User: Which surface does this 84-residue minibinder cover on its target, a 2-haloacid dehalogenase from Alphaproteobacteria?

Target sequence: MIDRLSAVVFDIGNVLVEWNPRFLYEQLIPDPDELTYFLENVVTLSWHTEHDRGRPFAEGVRILTEKFPHYADLIAAFDTRWNETIRGPVRDTVLLLERLAEHGTRVYGLTNFSTEKWPSFCRAFLFTDIFDGVVVSGQEGLVKPDPRIYQVAIQRFGLDPERTFYVDDRQENVDAANALGLRGHLFTGAGALERDLKAEGFL

Starting binder: MSETEERIEELYEEILAYLESDDDDAASDIEAEFAFIIGFMESIRESLHPERFEAPSDEQVEELGEKLREKRERRLARRRAERR

Predicted structure:
């Protein structure tokens, strides 16, 4: 039997690196109730998703500061101290990415990430050099789970969906991949991922 | 000098030692340390006092990154050849 799978596509955030706005704001907001309020009502994930879609950080900061002028400095920190929202690589997942490349498996990225912060990320996280290509949502004007960004990846990388393994930590993103015929894996840790990669014959 | 600046200098020296070694097993930890150095250096560029941090320089850090990329490429090429 010919190997059924030919490529692996990785999410990056919370699969290959640890990302959470709390990593920054726990340093800046000591009161846990105020921290919770701030992250749920001011610097929210839905507000940040627009940067992943292509909105400049300066524009997002200006809009939110007009709404919450008393939080101006804390809001600006999301842009000026962006790197502190990333704690570091998920070492064991990066090792799996390296092993796939060593086996000659084609590996790609599909990430919700801003255009502005992507070049700096690649300079810092050298494992990004392993990818055969990466689709970055901010460069496309589209975010997961919109099926159109998966279609961009499929066409750009020449993927056969039924022969492509897709790894993401968010169920809605995995569901969207599955709906397009990709073989989705909900990431819960490197151990489970390794088992599934071995079961599919990649490792 | 702050605790963070002192740690950056220590990590820089650790990466230099790694570049001279044959210890492939350290690569993942070393590359995580490099990411921390880059994050710190970019934070310094945005601060009012970029001149305070005298070593490693931006040039030294860029050279470090280039050497780490070269070492990774050689490791990957060698391991692919070993599989054949």

Reply: It covers a mostly helical patch where the target's hydrophobic P89, A124, F125, L126 and I130 lie among charged residues such as R91, E98, E102, R123 and D129. The binder meets it with its second and third helices. Every structure and binding outcome here is computed, not measured.

User: Briefly, what does F34Y+G39M do to the starting binder's predicted binding?

Reply: It improves it. The binder's G39 only grazes the target's N83, whereas M39 lies against the target's N83, I86 and F125 and adds a backbone hydrogen bond to N83. Binder position 34 rests on the target's L126 as either ring. Methionine filling an empty, partly hydrophobic spot is the likelier explanation, though neither change is tested alone. This variant becomes the current lead.

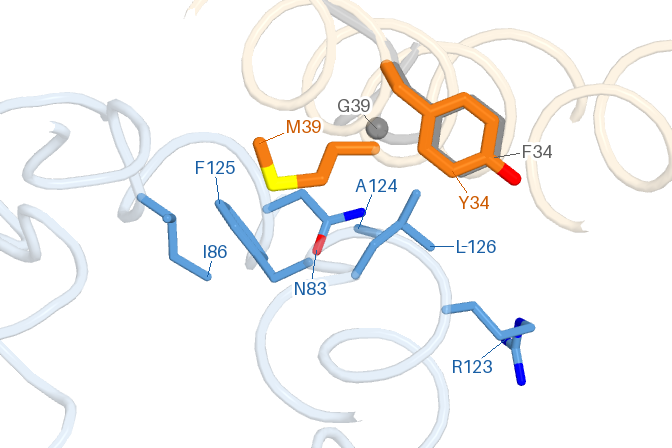
G39M and F34Y, with old side chains gray, new ones orange, and target residues including N83, I86, F125 and L126 blue. In every panel, a dashed line is a polar contact in that particular model; the discussion ignores those that don't recur across predictions.

User: After R69H+R83L, how well does this binder bind?

Reply: Probably about as well as the current lead, which stays. In helix 3, the binder's R69 touches the target's L126 and forms a salt bridge with its D129; H69 gives up L126 but hydrogen-bonds to D129. The binder's L83 loses arginine's hydrogen bond to the target's H103, yet leans on H103 and E102. These substitute contacts seem to suffice.

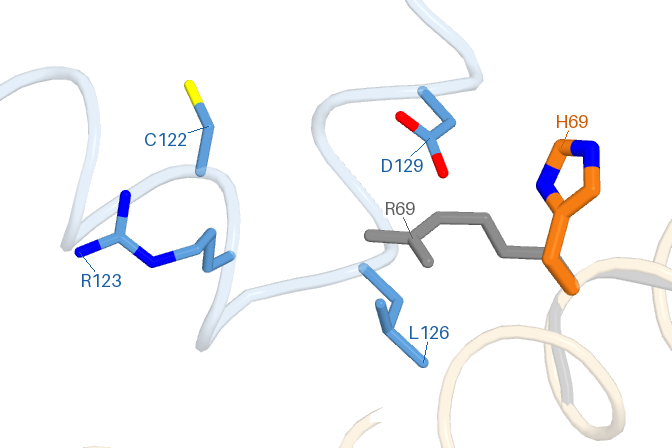
R69H beside the target's R123, L126 and D129.

User: Does A35M+R83L make the binder less effective?

Reply: Yes, the prediction is weaker binding, so the current lead stands. The binder's L83 behaves as in the previous variant, which casts suspicion on M35. In helix 2, it touches the target's A124 and F125 just as alanine does, so it may add bulk where the surfaces already meet.

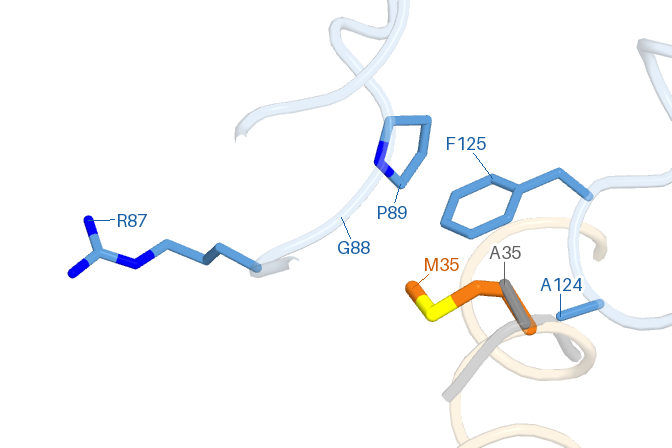
A35M with the target's P89, A124 and F125.

User: What about R72Q+L76P+R80S and binding?

Reply: It is predicted to impair binding severely, and no reliable complex emerges. In the current lead, the binder's R72 pairs with the target's E98, hydrogen-bonds to the L126 backbone and lies against L126 and I130. The binder's L76 and R80 engage the target's A101 and E102. Shorter side chains may fall short, and proline can disrupt a helix, but these effects can't be separated.

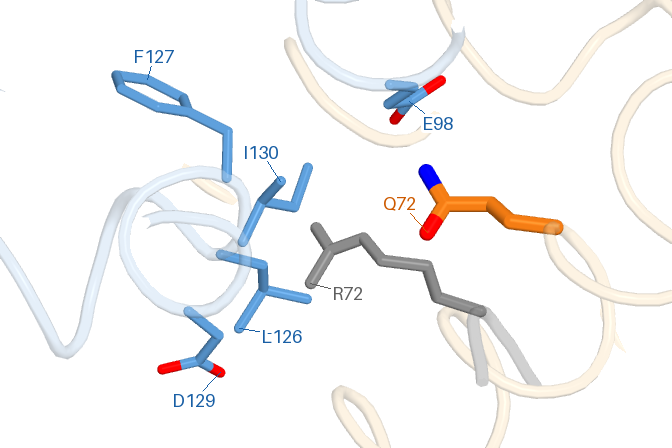
R72Q among the target's E98, L126, D129 and I130.

User: How well does the binder do with A32S+R69Y?

Reply: Probably far less well than the current lead; the prediction cannot place it with any certainty. The binder's A32 normally sits against the target's P89, a nonpolar contact that serine may suit less. Tyrosine at binder position 69 cannot form the salt bridge with the target's D129, though histidine manages without it. Either change could be responsible.

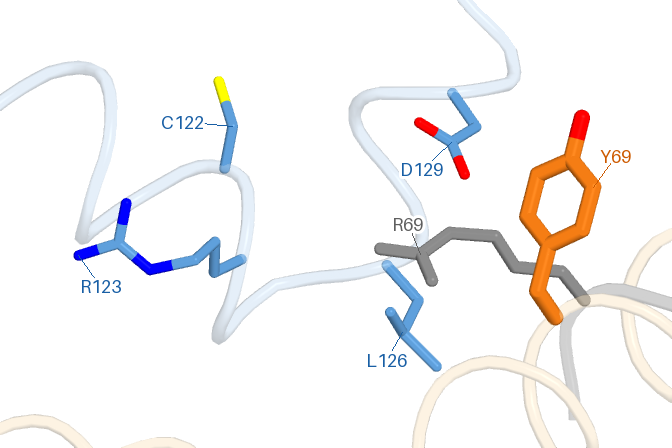
R69Y laid onto the earlier design's pose, near the target's R123, L126 and D129.

User: Is the binder any less effective with A32Y+A35I?

Reply: Yes, much less, according to the model. The binder's Y32 keeps the target's P89 and reaches R91, while I35 trades the target's A124 for P89 and retains F125. Further along helix 2, the binder's M39 and E42 lose hydrogen bonds to the target's N83 and S120, respectively. Replacing both alanines with bulky residues plausibly shifts the helix out of its seat.

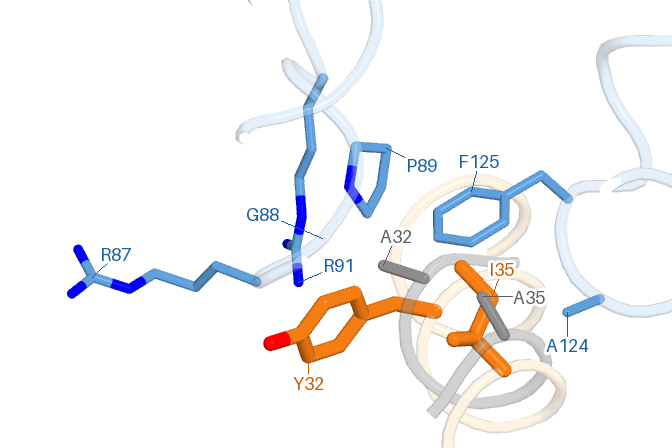
A32Y and A35I facing the target's P89, R91, A124 and F125.

User: In short, how does R72F+R80I affect binding?

Reply: It sharply impairs predicted binding. The binder's F72 touches the target's E98 and I130, but loses the salt bridge and the hold on L126. The binder's I80 still meets the target's E102, without arginine's hydrogen bond to the A101 backbone. New contacts elsewhere, including a salt bridge from the binder's R79 to the target's E98, apparently cannot make up for these losses.

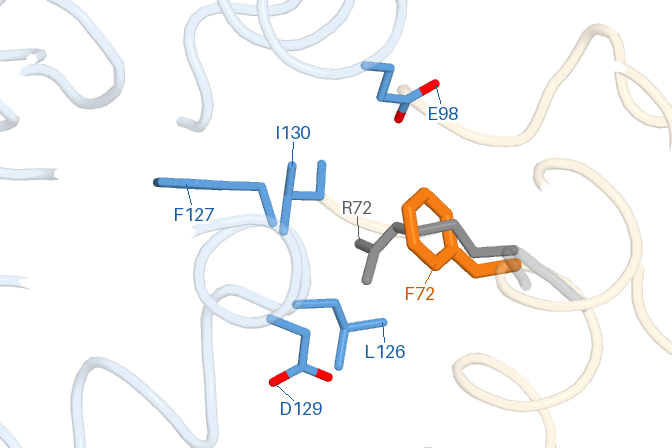
R72F with the target's E98, L126 and I130.

User: After I38V, how well does it bind?

Reply: Probably better than before, and this variant becomes the current lead. In helix 2, the binder's residue 38 rests on the target's A124 as either isoleucine or valine, and the binder's E42 loses its hydrogen bond to the target's S120. The contacts don't explain the gain, although a smaller side chain might let the helix settle more comfortably.

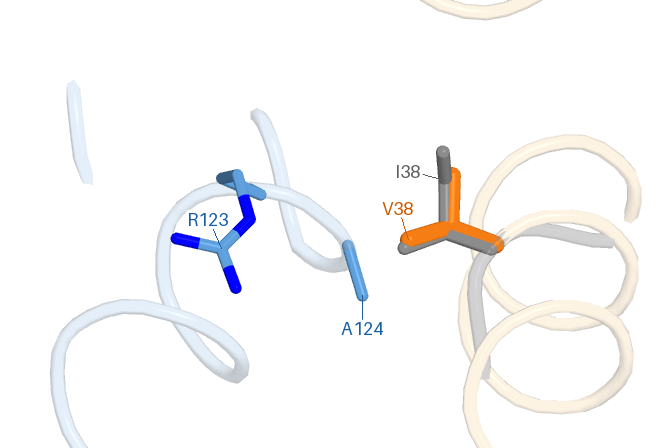
I38V next to the target's R123 and A124.

User: Does R72Y render the binder less effective?

Reply: Yes, it is expected to bind far more weakly. Like phenylalanine, the binder's Y72 touches the target's E98 and I130 but forfeits the salt bridge and the hydrogen bond to the L126 backbone. The binder's E42 also loses its hydrogen bond to the target's N83. As the only change, it shows that position 72 matters by itself, probably because a ring cannot reproduce arginine's charged, hydrogen-bonding tip.

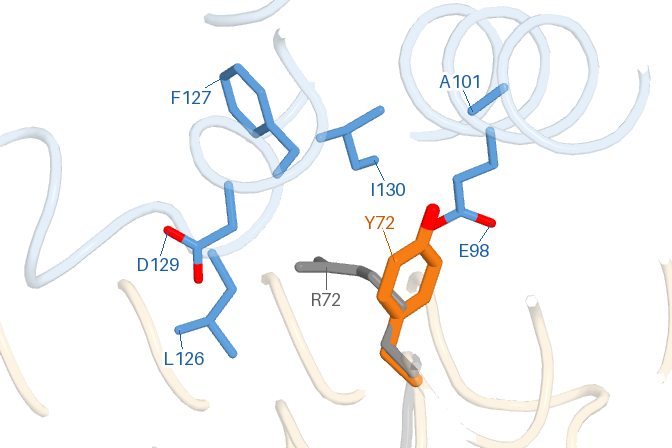
R72Y among the target's E98, A101, L126 and I130.

User: And A32P+R69W, in brief?

Reply: Predicted binding drops steeply, with no trustworthy arrangement of the two proteins. Proline could distort helix 2 where the binder's A32 meets the target's P89, and tryptophan replaces the binder's salt bridge to the target's D129 with a large neutral ring. Again the two positions change together, so neither can be singled out.

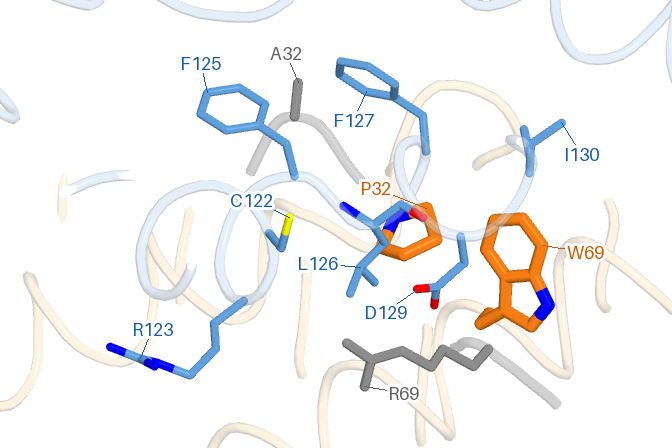
R69W and A32P laid onto the earlier design's pose, with the target's R123, F125, L126 and D129.

User: How well does the binder bind once it carries E31K?

Reply: Probably far less well, and the model finds no dependable way to dock it. In the current lead, the binder's E31 in helix 2 lies near the target's E98, so lysine might seem to turn repulsion into attraction. The contacts don't account for the result. One possibility is that E31 helps balance the binder's own arginines around that spot.

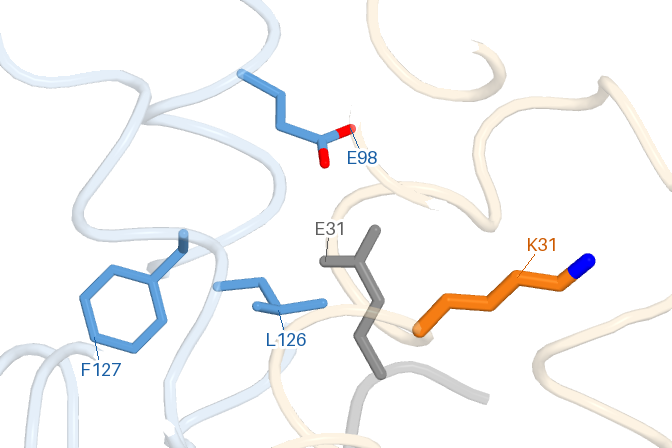
E31K laid onto the earlier design's pose, near the target's E98, L126 and F127.

User: Does R72I reduce the binder's effectiveness?

Reply: Yes, greatly in the prediction, which leaves its position on the target uncertain. Isoleucine is hydrophobic, like the target's L126 and I130, but can neither pair with the target's E98 nor donate a side-chain hydrogen bond to the L126 backbone. Together with the aromatic variants, this suggests that hydrophobic contact alone is not enough at binder position 72.

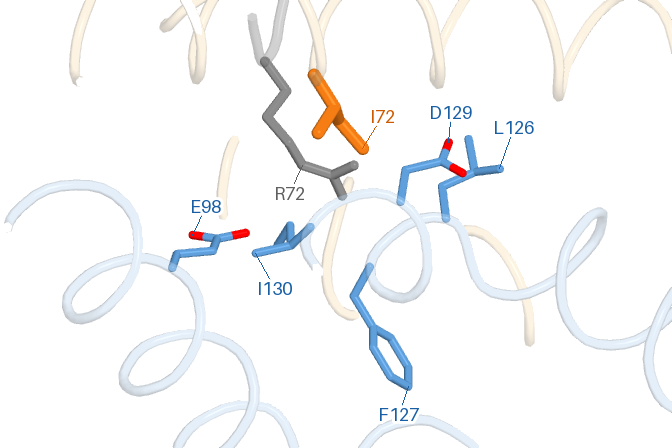
R72I with the target's E98, L126 and I130.

User: Briefly, A35E and binding?

Reply: It heavily impairs modelled binding. The binder's E35 keeps the target's F125 but moves from A124 to P89. The binder's A32 loses the target's P89 and its M39 loses the hydrogen bond to N83, though its Y34 gains one to the target's R123 backbone. A charge probably suits this nonpolar spot poorly, but variants with methionine or isoleucine also fare worse, so size looks like the shared problem.

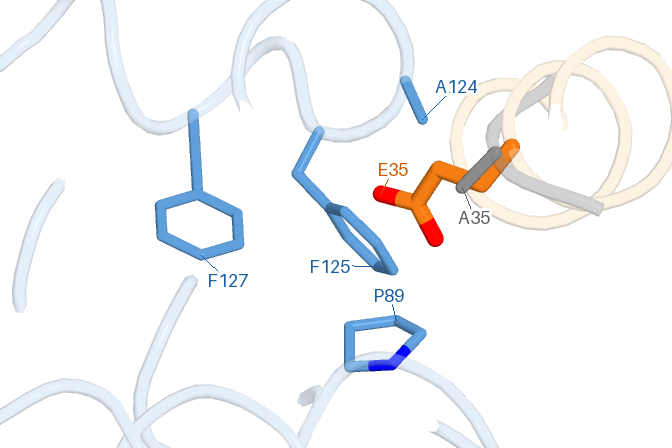
A35E against the target's P89, A124 and F125.

User: After E42W+R72A+R75A, how well does it bind?

Reply: Probably far less well than the current lead, with no convincing complex predicted. The changes remove the side chains behind the binder's E42 links to the target's N83 and R123, and its R72 and R75 salt bridges to the target's E98. Losing R72 may be enough, so this says little about the other two individually.

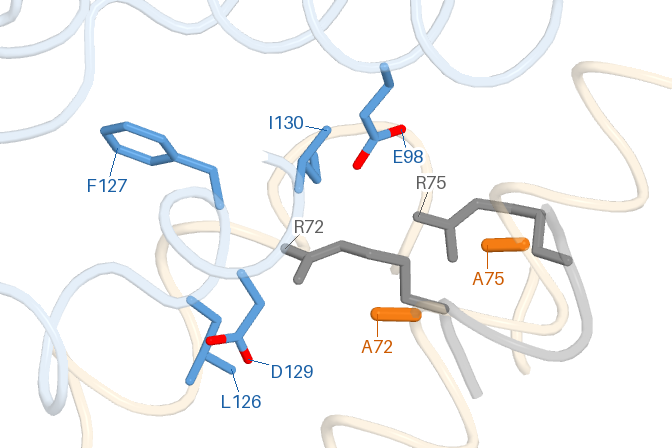
R72A and R75A laid onto the earlier design's pose, near the target's E98, L126 and I130.

User: Is the binder less effective with R83L alone?

Reply: No, it is predicted to be about equally effective, and the current lead stays. Near the binder's C-terminus, leucine keeps contact with the target's E102 and H103 while dropping the hydrogen bond to H103, which therefore seems dispensable. This also points to A35M as the cause of the earlier decline with A35M+R83L.

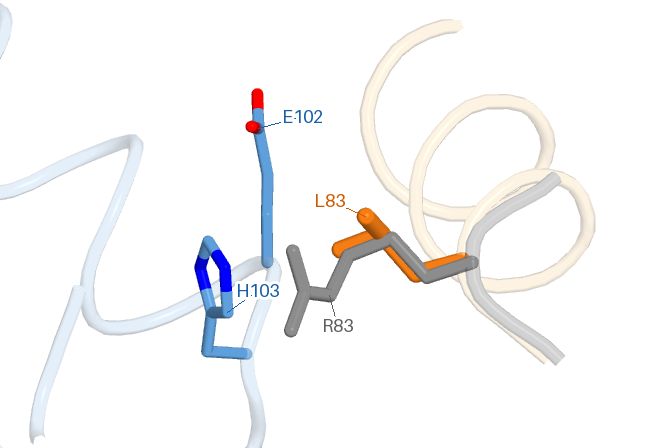
R83L beside the target's E102 and H103.

User: What does S28L+I44A+E46N do to binding?

Reply: It improves predicted binding and becomes the current lead. In helix 2, the binder's S28 only brushes the target's R91 and L95, whereas L28 nestles against R91, V94 and L95, and the binder's D29 also settles against R91. Binder position 44 has no consistent target contact either way, and position 46 just skims the target's T80. Leucine covering a hydrophobic patch is the most plausible cause, but it isn't isolated.

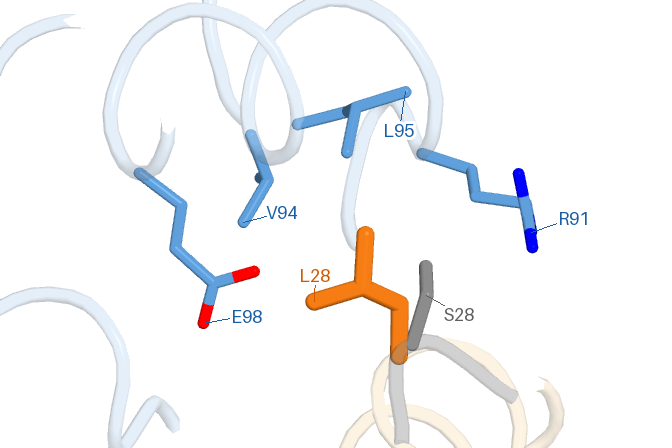
S28L with the target's R91, V94, L95 and E98.

User: Which design comes out best overall?

Reply: That last variant, which carries S28L+F34Y+I38V+G39M+I44A+E46N. It is predicted to bind far better than the starting binder, with a confidently modelled interface.

Final binder: MSETEERIEELYEEILAYLESDDDDAALDIEAEYAFIVMFMESARNSLHPERFEAPSDEQVEELGEKLREKRERRLARRRAERR

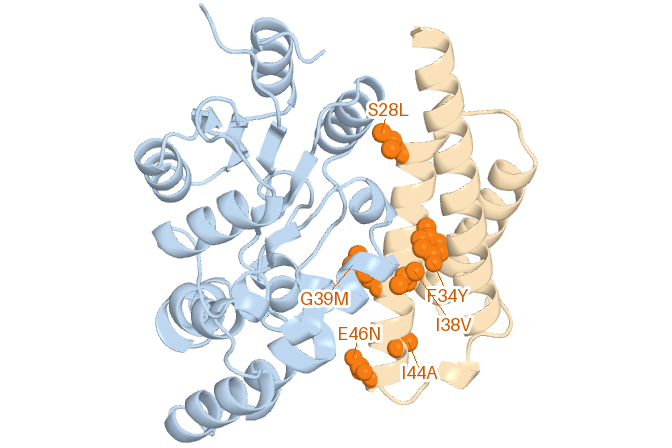
The whole final complex, with the target pale blue, the binder pale orange and side chains that differ from the start as orange spheres.

User: So what does this target want from a binder?

Reply: On helix 2, the predictions favor hydrophobic side chains sized to the space available. The best design has leucine at binder position 28 for the target's V94 and L95, and methionine at 39 for I86 and F125, though each arrives with other changes. Between them it stays compact, with alanines at 32 and 35 and valine at 38 against the target's P89, A124 and F125. The binder's Y34 covers the target's L126, while its D29 and E42 pair with the target's R91 and R123.

On helix 3, they favor arginine at binder position 72, hydrogen-bonding to the target's L126 backbone and lying across L126 and I130. Other binder arginines at 69, 75 and 79 pair with the target's D129, E98 and E102, and the one at 80 reaches the A101 backbone. Position 83 tolerates leucine, and 69 appears to accept histidine.

They argue against replacing the binder's R72, enlarging its A35 or putting lysine at 31. Prolines in these helices, substitutions at 32 and large rings at 69 also look risky, although that evidence comes only from combined changes.